Target, a bacterial PqqD family protein: MAARQQIKPSLLITEKDDQLFALDTESGRVHEFNVTAKMILQLFLEPRDEDEAAAAFARAFDIPHAQALEDVRTMLAQFRANDLLLPDSEAACRAST

Starting minibinder, 63 residues: PNLRMLTIDLETFPAELASGKKLSELRDYYDVIKEFKKMYAKKFGKKSEIYRYLKNFLKYLSQ

Predicted complex (target, then binder):
């Protein structure tokens, strides 16, 4: 359930203005993140579970924790759909599946 | 807060632009793609499909 997730290391990352851009060197896709989505990506550059990320996101943007958790879950689903997460964090089943 | 994540496939995107998307919406990417081209070449060299896609996209954006 609260398994740790981490962004895969094969992204090249640069920022312009208040947005983050990531080139996936495995697929040749570029992803653009606005200031809020950027923070969620950055929180998962290190291993974190969704509750830890939601707490940090809620503090940074002064929103209720329940809303922050929904936002984190939305972004994690997009990360999975675009193959942005470390496969071992999903396949390893160390904390959960 | 408003979450926005957009995805661009470097292989197919020039064809998508030919399908009617506005070039002006993409000109802000020029500096970003230029930086990715440099970073990619430094790490992987210039003999891959992805480097070719970066180069072609940057050329298109500089019209």
């Amino acid at each position: 359930m609260a398994a740790r997730q981490q962004i895969k290391p094969s992204l090249l990352i640069t920022e312009k203005d208040d947005q983050l851009f990531a080139l996936d060197t495995e697929s040749g896709r570029v992803h653009e993140f606005n200031v809020t989505a950027k923070m969620i990506l950055q929180l998962f550059l290190e291993p974190r579970d969704e509750d830890e990320a939601a707490a940090a996101f809620a503090r940074a943007f002064d929103i209720p924790h329940a809303q922050a958790l929904e936002d984190v879950r939305t972004m994690l689903a997009q990360f999975r759909a675009n193959d942005l997460l470390l496969p071992d964090s999903e396949a390893a089943c160390r904390a959960s599946t | 807060p408003n979450l926005r994540m957009l995805t661009i496939d470097l292989e197919t995107f020039p064809a998508e632009l030919a399908s009617g998307k506005k070039l002006s919406e993409l000109r802000d990417y020029y500096d970003v793609i230029k930086e990715f081209k440099k970073m990619y070449a430094k790490k992987f060299g210039k003999k891959s499909e992805i480097y070719r896609y970066l180069k072609n996209f940057l050329k298109y954006l500089s019209q």

The site spans the target's strands and neighboring helices. The binder's N-terminus lies against those helices, its strand pairs with the target backbone at V30 and E32, and its second and third helices cover a largely hydrophobic patch around target L12, F21 and L23. All structures and binding effects here are computed, not measured.

## Trial 1

What does M5Q/F36L do to binding?

Prediction: The pair is predicted to be neutral, and the parent sequence, the best design so far, stays unchanged. Binder Q5 keeps only target F33 among methionine's partners, while binder L36 loses target I13, F21 and A22. New contacts from binder I33 and Y40 may compensate.

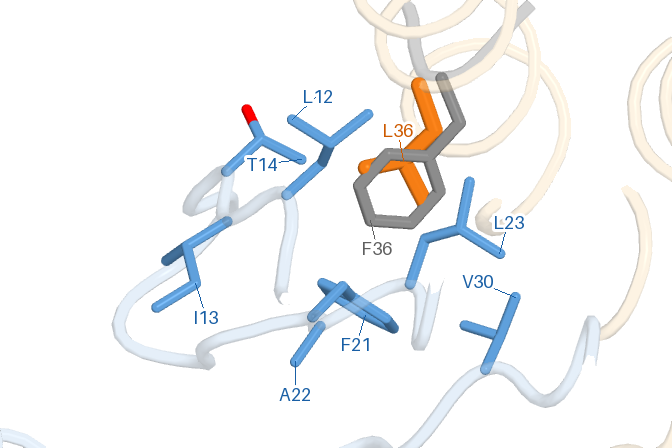
F36L (old side chain gray, new orange) beside target L12, F21, L23 and V30 (blue). Here and below, any dashes link polar atoms that lie close in one sampled model; the text counts only contacts that most of the models share.

## Trial 2

How does D28N/Y29W, in the second helix, fare?

Prediction: It is predicted to bind more tightly and becomes the parent sequence. Binder W29 preserves tyrosine's contacts with target F21 and E32, including the E32 hydrogen bond, and reaches target V30, as does binder I33. Binder N28 settles against target K16, which aspartate only grazes. Fuller hydrophobic coverage probably helps, though neither change is tested alone.

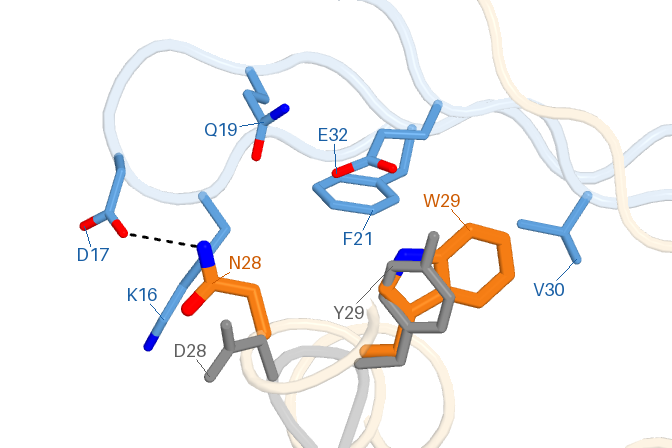
D28N/Y29W beside target K16, F21, V30 and E32.

## Trial 3

What follows from shrinking two hydrophobic residues with I8V/F36L?

Prediction: The variant ranks far worse. Binder V8 still pairs with the backbone of target V30, but position 36 retains only target L23. The binder shifts and its D31 loses a salt bridge to target K16, suggesting a less secure second helix.

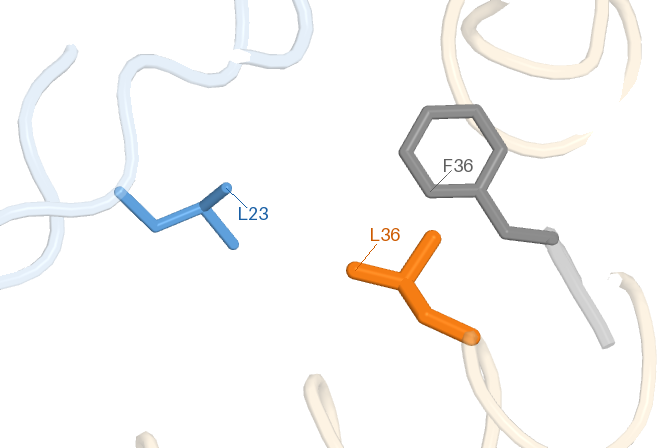
F36L near target L23, with the old binder overlaid on the new pose.

## Trial 4

How does the strand respond to L6K/T7Y?

Prediction: The pair is predicted to destabilize the complex greatly. Binder K6 adds a salt bridge to target E32, but Y7 lacks threonine's hydrogen bond to target H31, and binder L3 leaves target A37 and T74. These losses may outweigh the new charge pair.

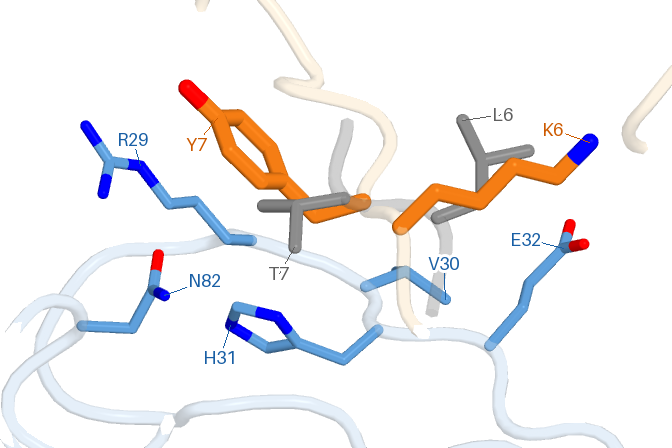
L6K/T7Y beside target R29, H31 and E32.

## Trial 5

What happens with L6K/I50L?

Prediction: It is predicted to bind much more weakly. Binder I50, in the third helix, rests against target T25 and G28, whereas leucine finds no lasting partner. Binder K6 touches target E32 without a salt bridge, and the binder moves. Either change could be responsible.

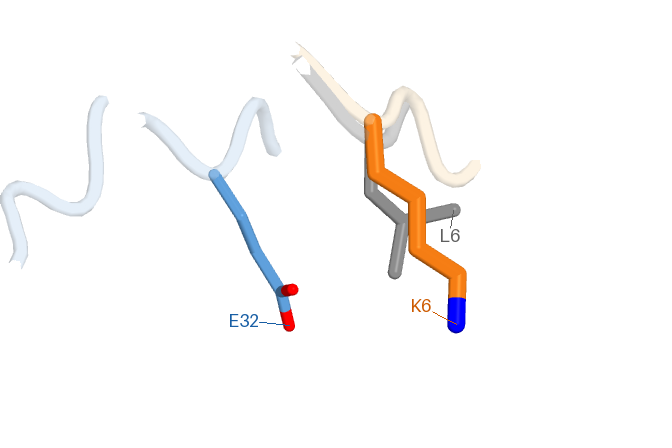
L6K beside target E32.

## Trial 6

What is the effect of adding acids with V32D/F36E?

Prediction: It is predicted to be strongly deleterious, with no reliable placement of the binder. In the parent sequence, V32 and F36 both cover target F21, and F36 also meets target L12 and L23. Burying carboxylates against these nonpolar residues is probably costly.

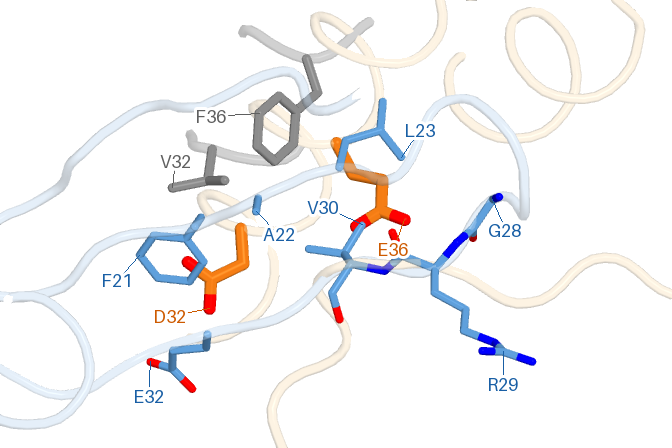
V32D/F36E overlaid on the parent pose, near target F21, L23 and V30.

## Trial 7

Where does I8V/W29Y rank?

Prediction: It ranks worse. Binder V8 preserves the strand pairing, and Y29 still hydrogen-bonds to target E32, but tryptophan's packing against target F21, V30 and E32 disappears. This is consistent with a preference for the larger ring, although I8V may contribute.

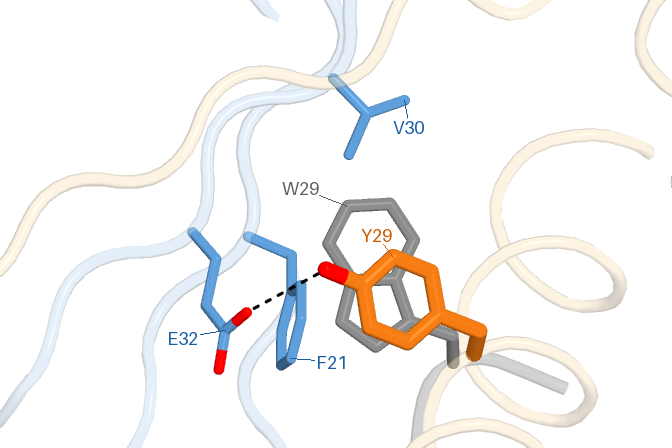
W29Y beside target F21, V30 and E32.

## Trial 8

How does N2G/I50N affect the complex?

Prediction: It is predicted to diminish binding sharply. Binder G2 maintains the backbone hydrogen bonds to target N34 and T36, but binder P1 loses target F57 and I63. Binder N50 only brushes target T25 and G28. A looser terminus and the loss of isoleucine's nonpolar surface could both matter.

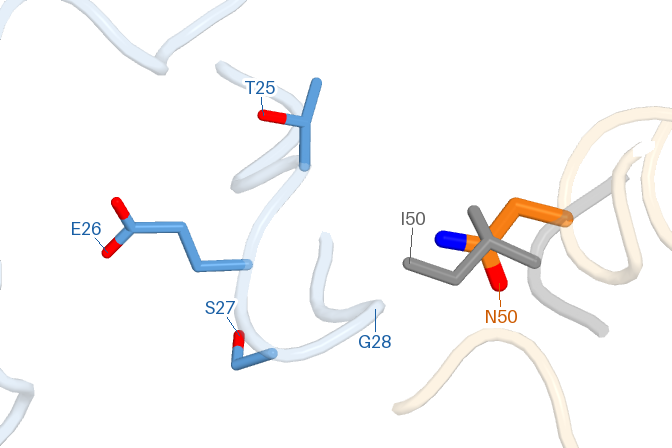
I50N beside target T25 through G28.

## Trial 9

What comes of W29H/F36L?

Prediction: It ranks far worse, and the binder's position becomes uncertain. Both original aromatic side chains lie against target F21 and V30, so shrinking them together plausibly leaves too little surface to seat the helix.

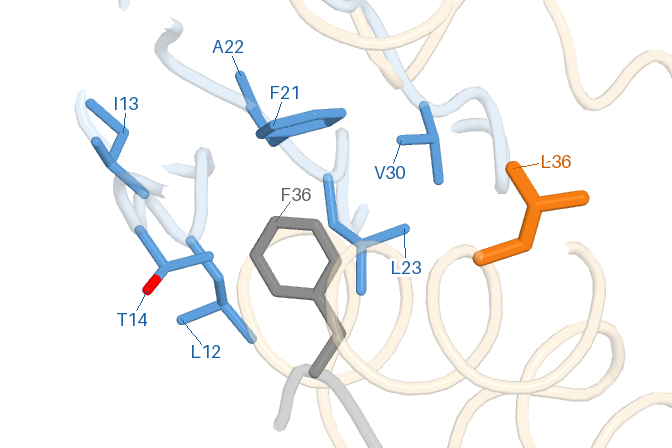
F36L overlaid on the parent pose, near target F21, L23 and V30.

## Trial 10

How does T7V/F36L compare with the parent sequence?

Prediction: It is predicted to bind far more weakly, with no dependable model of the complex. Valine resembles binder T7 in shape but lacks the hydroxyl that bonds to target H31. That loss may compound the removal of the binder's F36 ring.

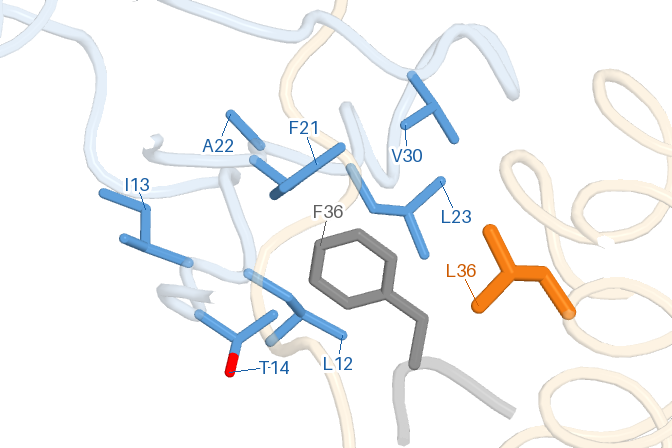
F36L superimposed on the parent pose, near target L12, F21 and L23.

## Trial 11

What does enlarging two aromatics with F36Y/Y40W do?

Prediction: It is predicted to destabilize the complex severely, and no clear binding arrangement emerges. Tyrosine adds a hydroxyl where binder F36 meets mostly nonpolar residues, while tryptophan adds bulk where binder Y40 meets target L12 and T25. Either might fit poorly.

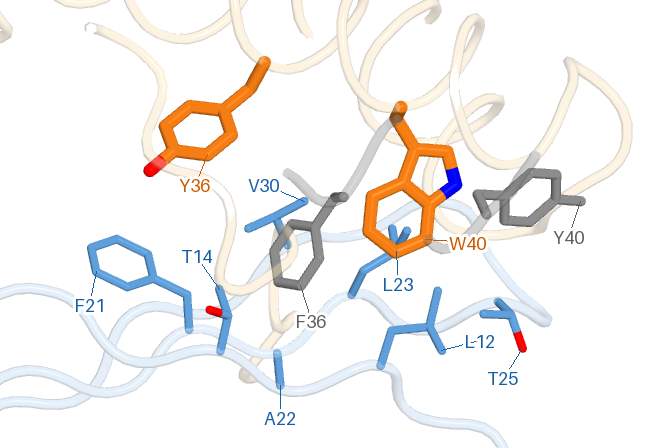
F36Y/Y40W overlaid on the parent pose, near target L12, F21, L23 and T25.

## Trial 12

How does the exchange L6V/V32L fare?

Prediction: It is predicted to be deleterious. Binder V6 keeps the backbone bond to target E32. Binder L32 retains target F21 but loses T14 and K16, and binder I33 parts from target V30. The longer side chain may sit awkwardly between helix and sheet.

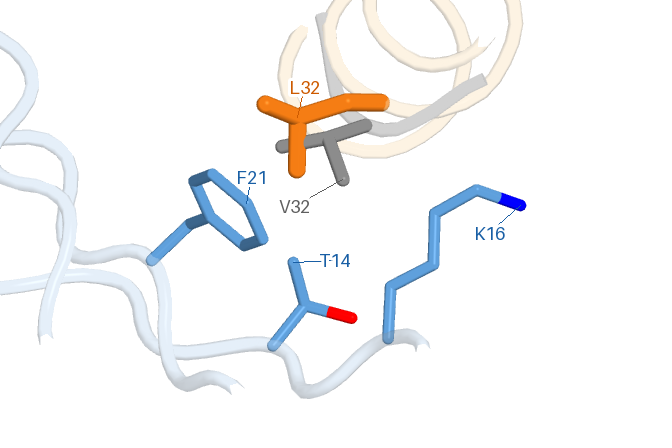
V32L beside target T14, K16 and F21.

## Trial 13

What does I33N/Y40H do in the second helix?

Prediction: It is predicted to diminish binding greatly. Binder N33 gives up isoleucine's contact with target V30, and binder H40 merely skims tyrosine's partners, target L12 and T25. Reduced hydrophobic coverage is a likely cause.

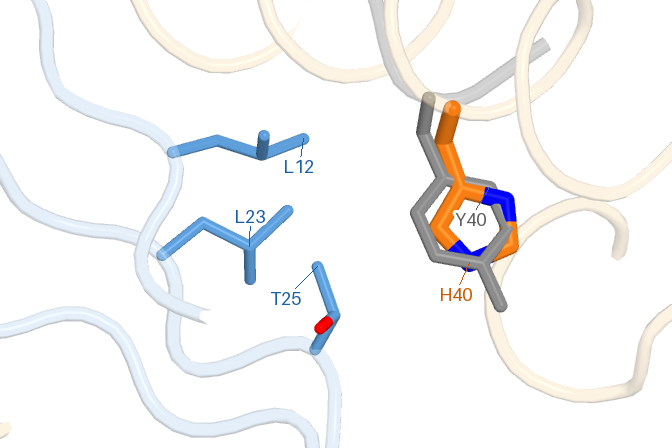
Y40H beside target L12, L23 and T25.

## Trial 14

What results from L6N/V32A?

Prediction: The pair is predicted to boost binding and is carried into the parent sequence. Binder N6 keeps the backbone bond to target E32, while binder A32 touches only target F21. Binder D31 loses its salt bridge, but binder S24 gains a hydrogen bond to target E32 and binder N28 reaches target F21. Alanine may let the helix settle differently, though its effect cannot be separated from that of L6N.

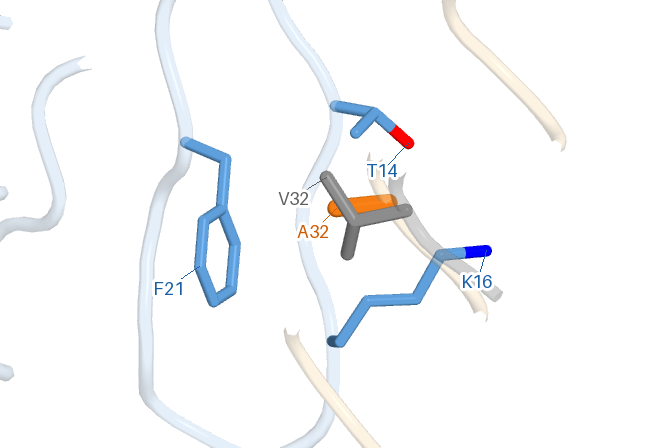
V32A beside target T14, K16 and F21.

## Trial 15

How does L26K/F36L affect binding?

Prediction: The variant is predicted to bind much more weakly. Binder position 26 has no persistent target contact before or after, while L36 holds only target L23. The binder shifts, and its S24 and N28 lose their hydrogen bonds, possibly because the helix is less well anchored.

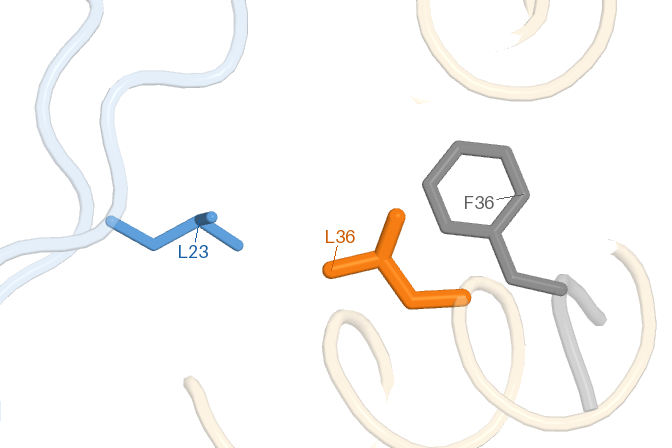
F36L near target L23, with the old binder overlaid on the new pose.

## Trial 16

Where does F36L/K37L rank?

Prediction: It ranks worse. Neither residue at binder position 37 steadily engages the target. Binder L36 keeps target L12, T14 and L23 but loses I13, F21 and A22, suggesting that leucine cannot span the patch as the flat ring does.

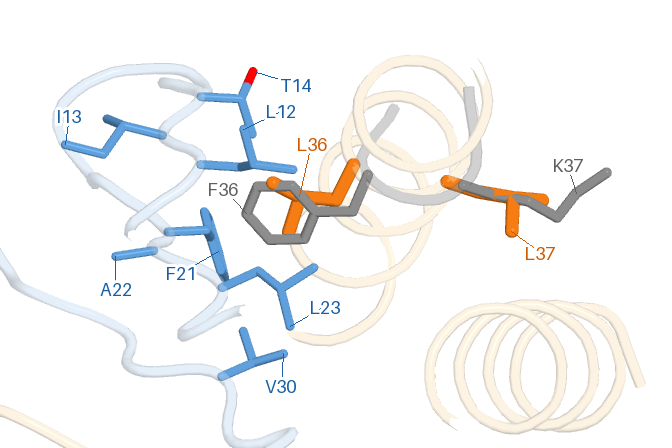
F36L/K37L with target L12, I13, F21, A22 and L23.

## Trial 17

What is the effect of N6T/L10Y?

Prediction: It is predicted to destabilize the complex. Binder T6 maintains the strand pairing. Binder Y10 only grazes target S27, losing leucine's backbone bond to target G28 and its packing against G28 and V30. The ring may be too bulky for this loop.

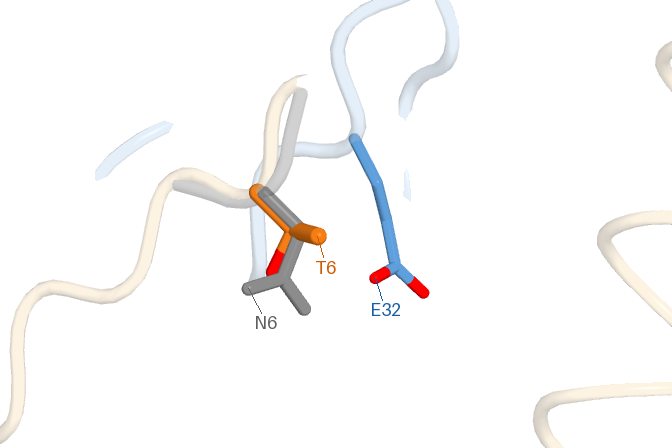
N6T beside target E32.

## Trial 18

What happens with M5Q/L54F?

Prediction: It is predicted to be strongly deleterious. Binder Q5 hydrogen-bonds to target H31 but loses target M75 and N82. Binder F54 still meets target L23, while binder Y40 and I50 lose target L12 and T25, respectively. Since M5Q belongs to a neutral pair in trial 1, crowding by F54 is plausible but unproven.

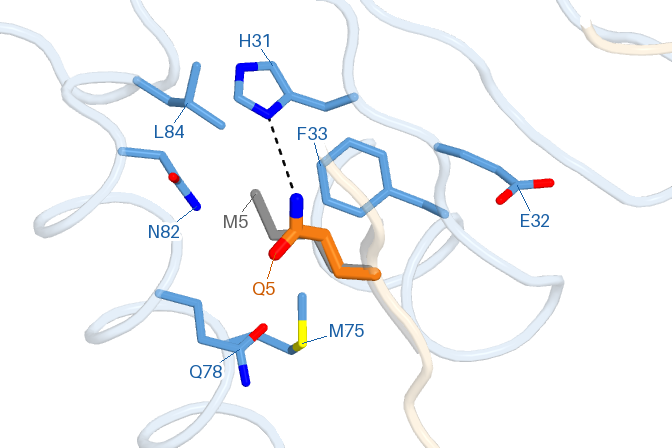
M5Q beside target H31, F33, M75 and N82.

## The resulting design

The best design overall carries L6N/D28N/Y29W/V32A, ranks far better than the start and has a confidently predicted interface.

Final sequence: PNLRMNTIDLETFPAELASGKKLSELRNWYDAIKEFKKMYAKKFGKKSEIYRYLKNFLKYLSQ

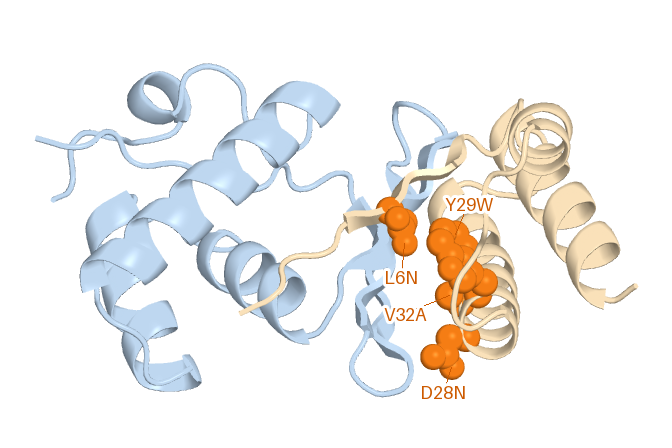
The final complex, with the target pale blue, the binder pale orange and changed side chains as orange spheres.

## What this target wants

The predictions favor broad hydrophobic coverage of the target's sheet: binder F36 across target L12, F21 and L23, and binder W29 over target F21 and V30 with a hydrogen bond to E32. Binder I33, Y40, I50 and L54 extend that surface. Small A32 and polar N6 and N28 are favored too, though each is tested only within a pair.

Along the binder's strand and adjoining loops, the favored designs keep backbone pairing through positions 4, 6, 8 and 10, nonpolar L3 and M5 toward the target's helices, the T7 hydroxyl at target H31, and leucine at position 10.

The predictions disfavor variants with acids at binder positions 32 and 36, smaller polar residues at 33, 40 or 50, lysine at 6, or bulkier rings at 7, 10, 40 or 54. Variants replacing binder F36 are predicted to be neutral at best and usually far worse.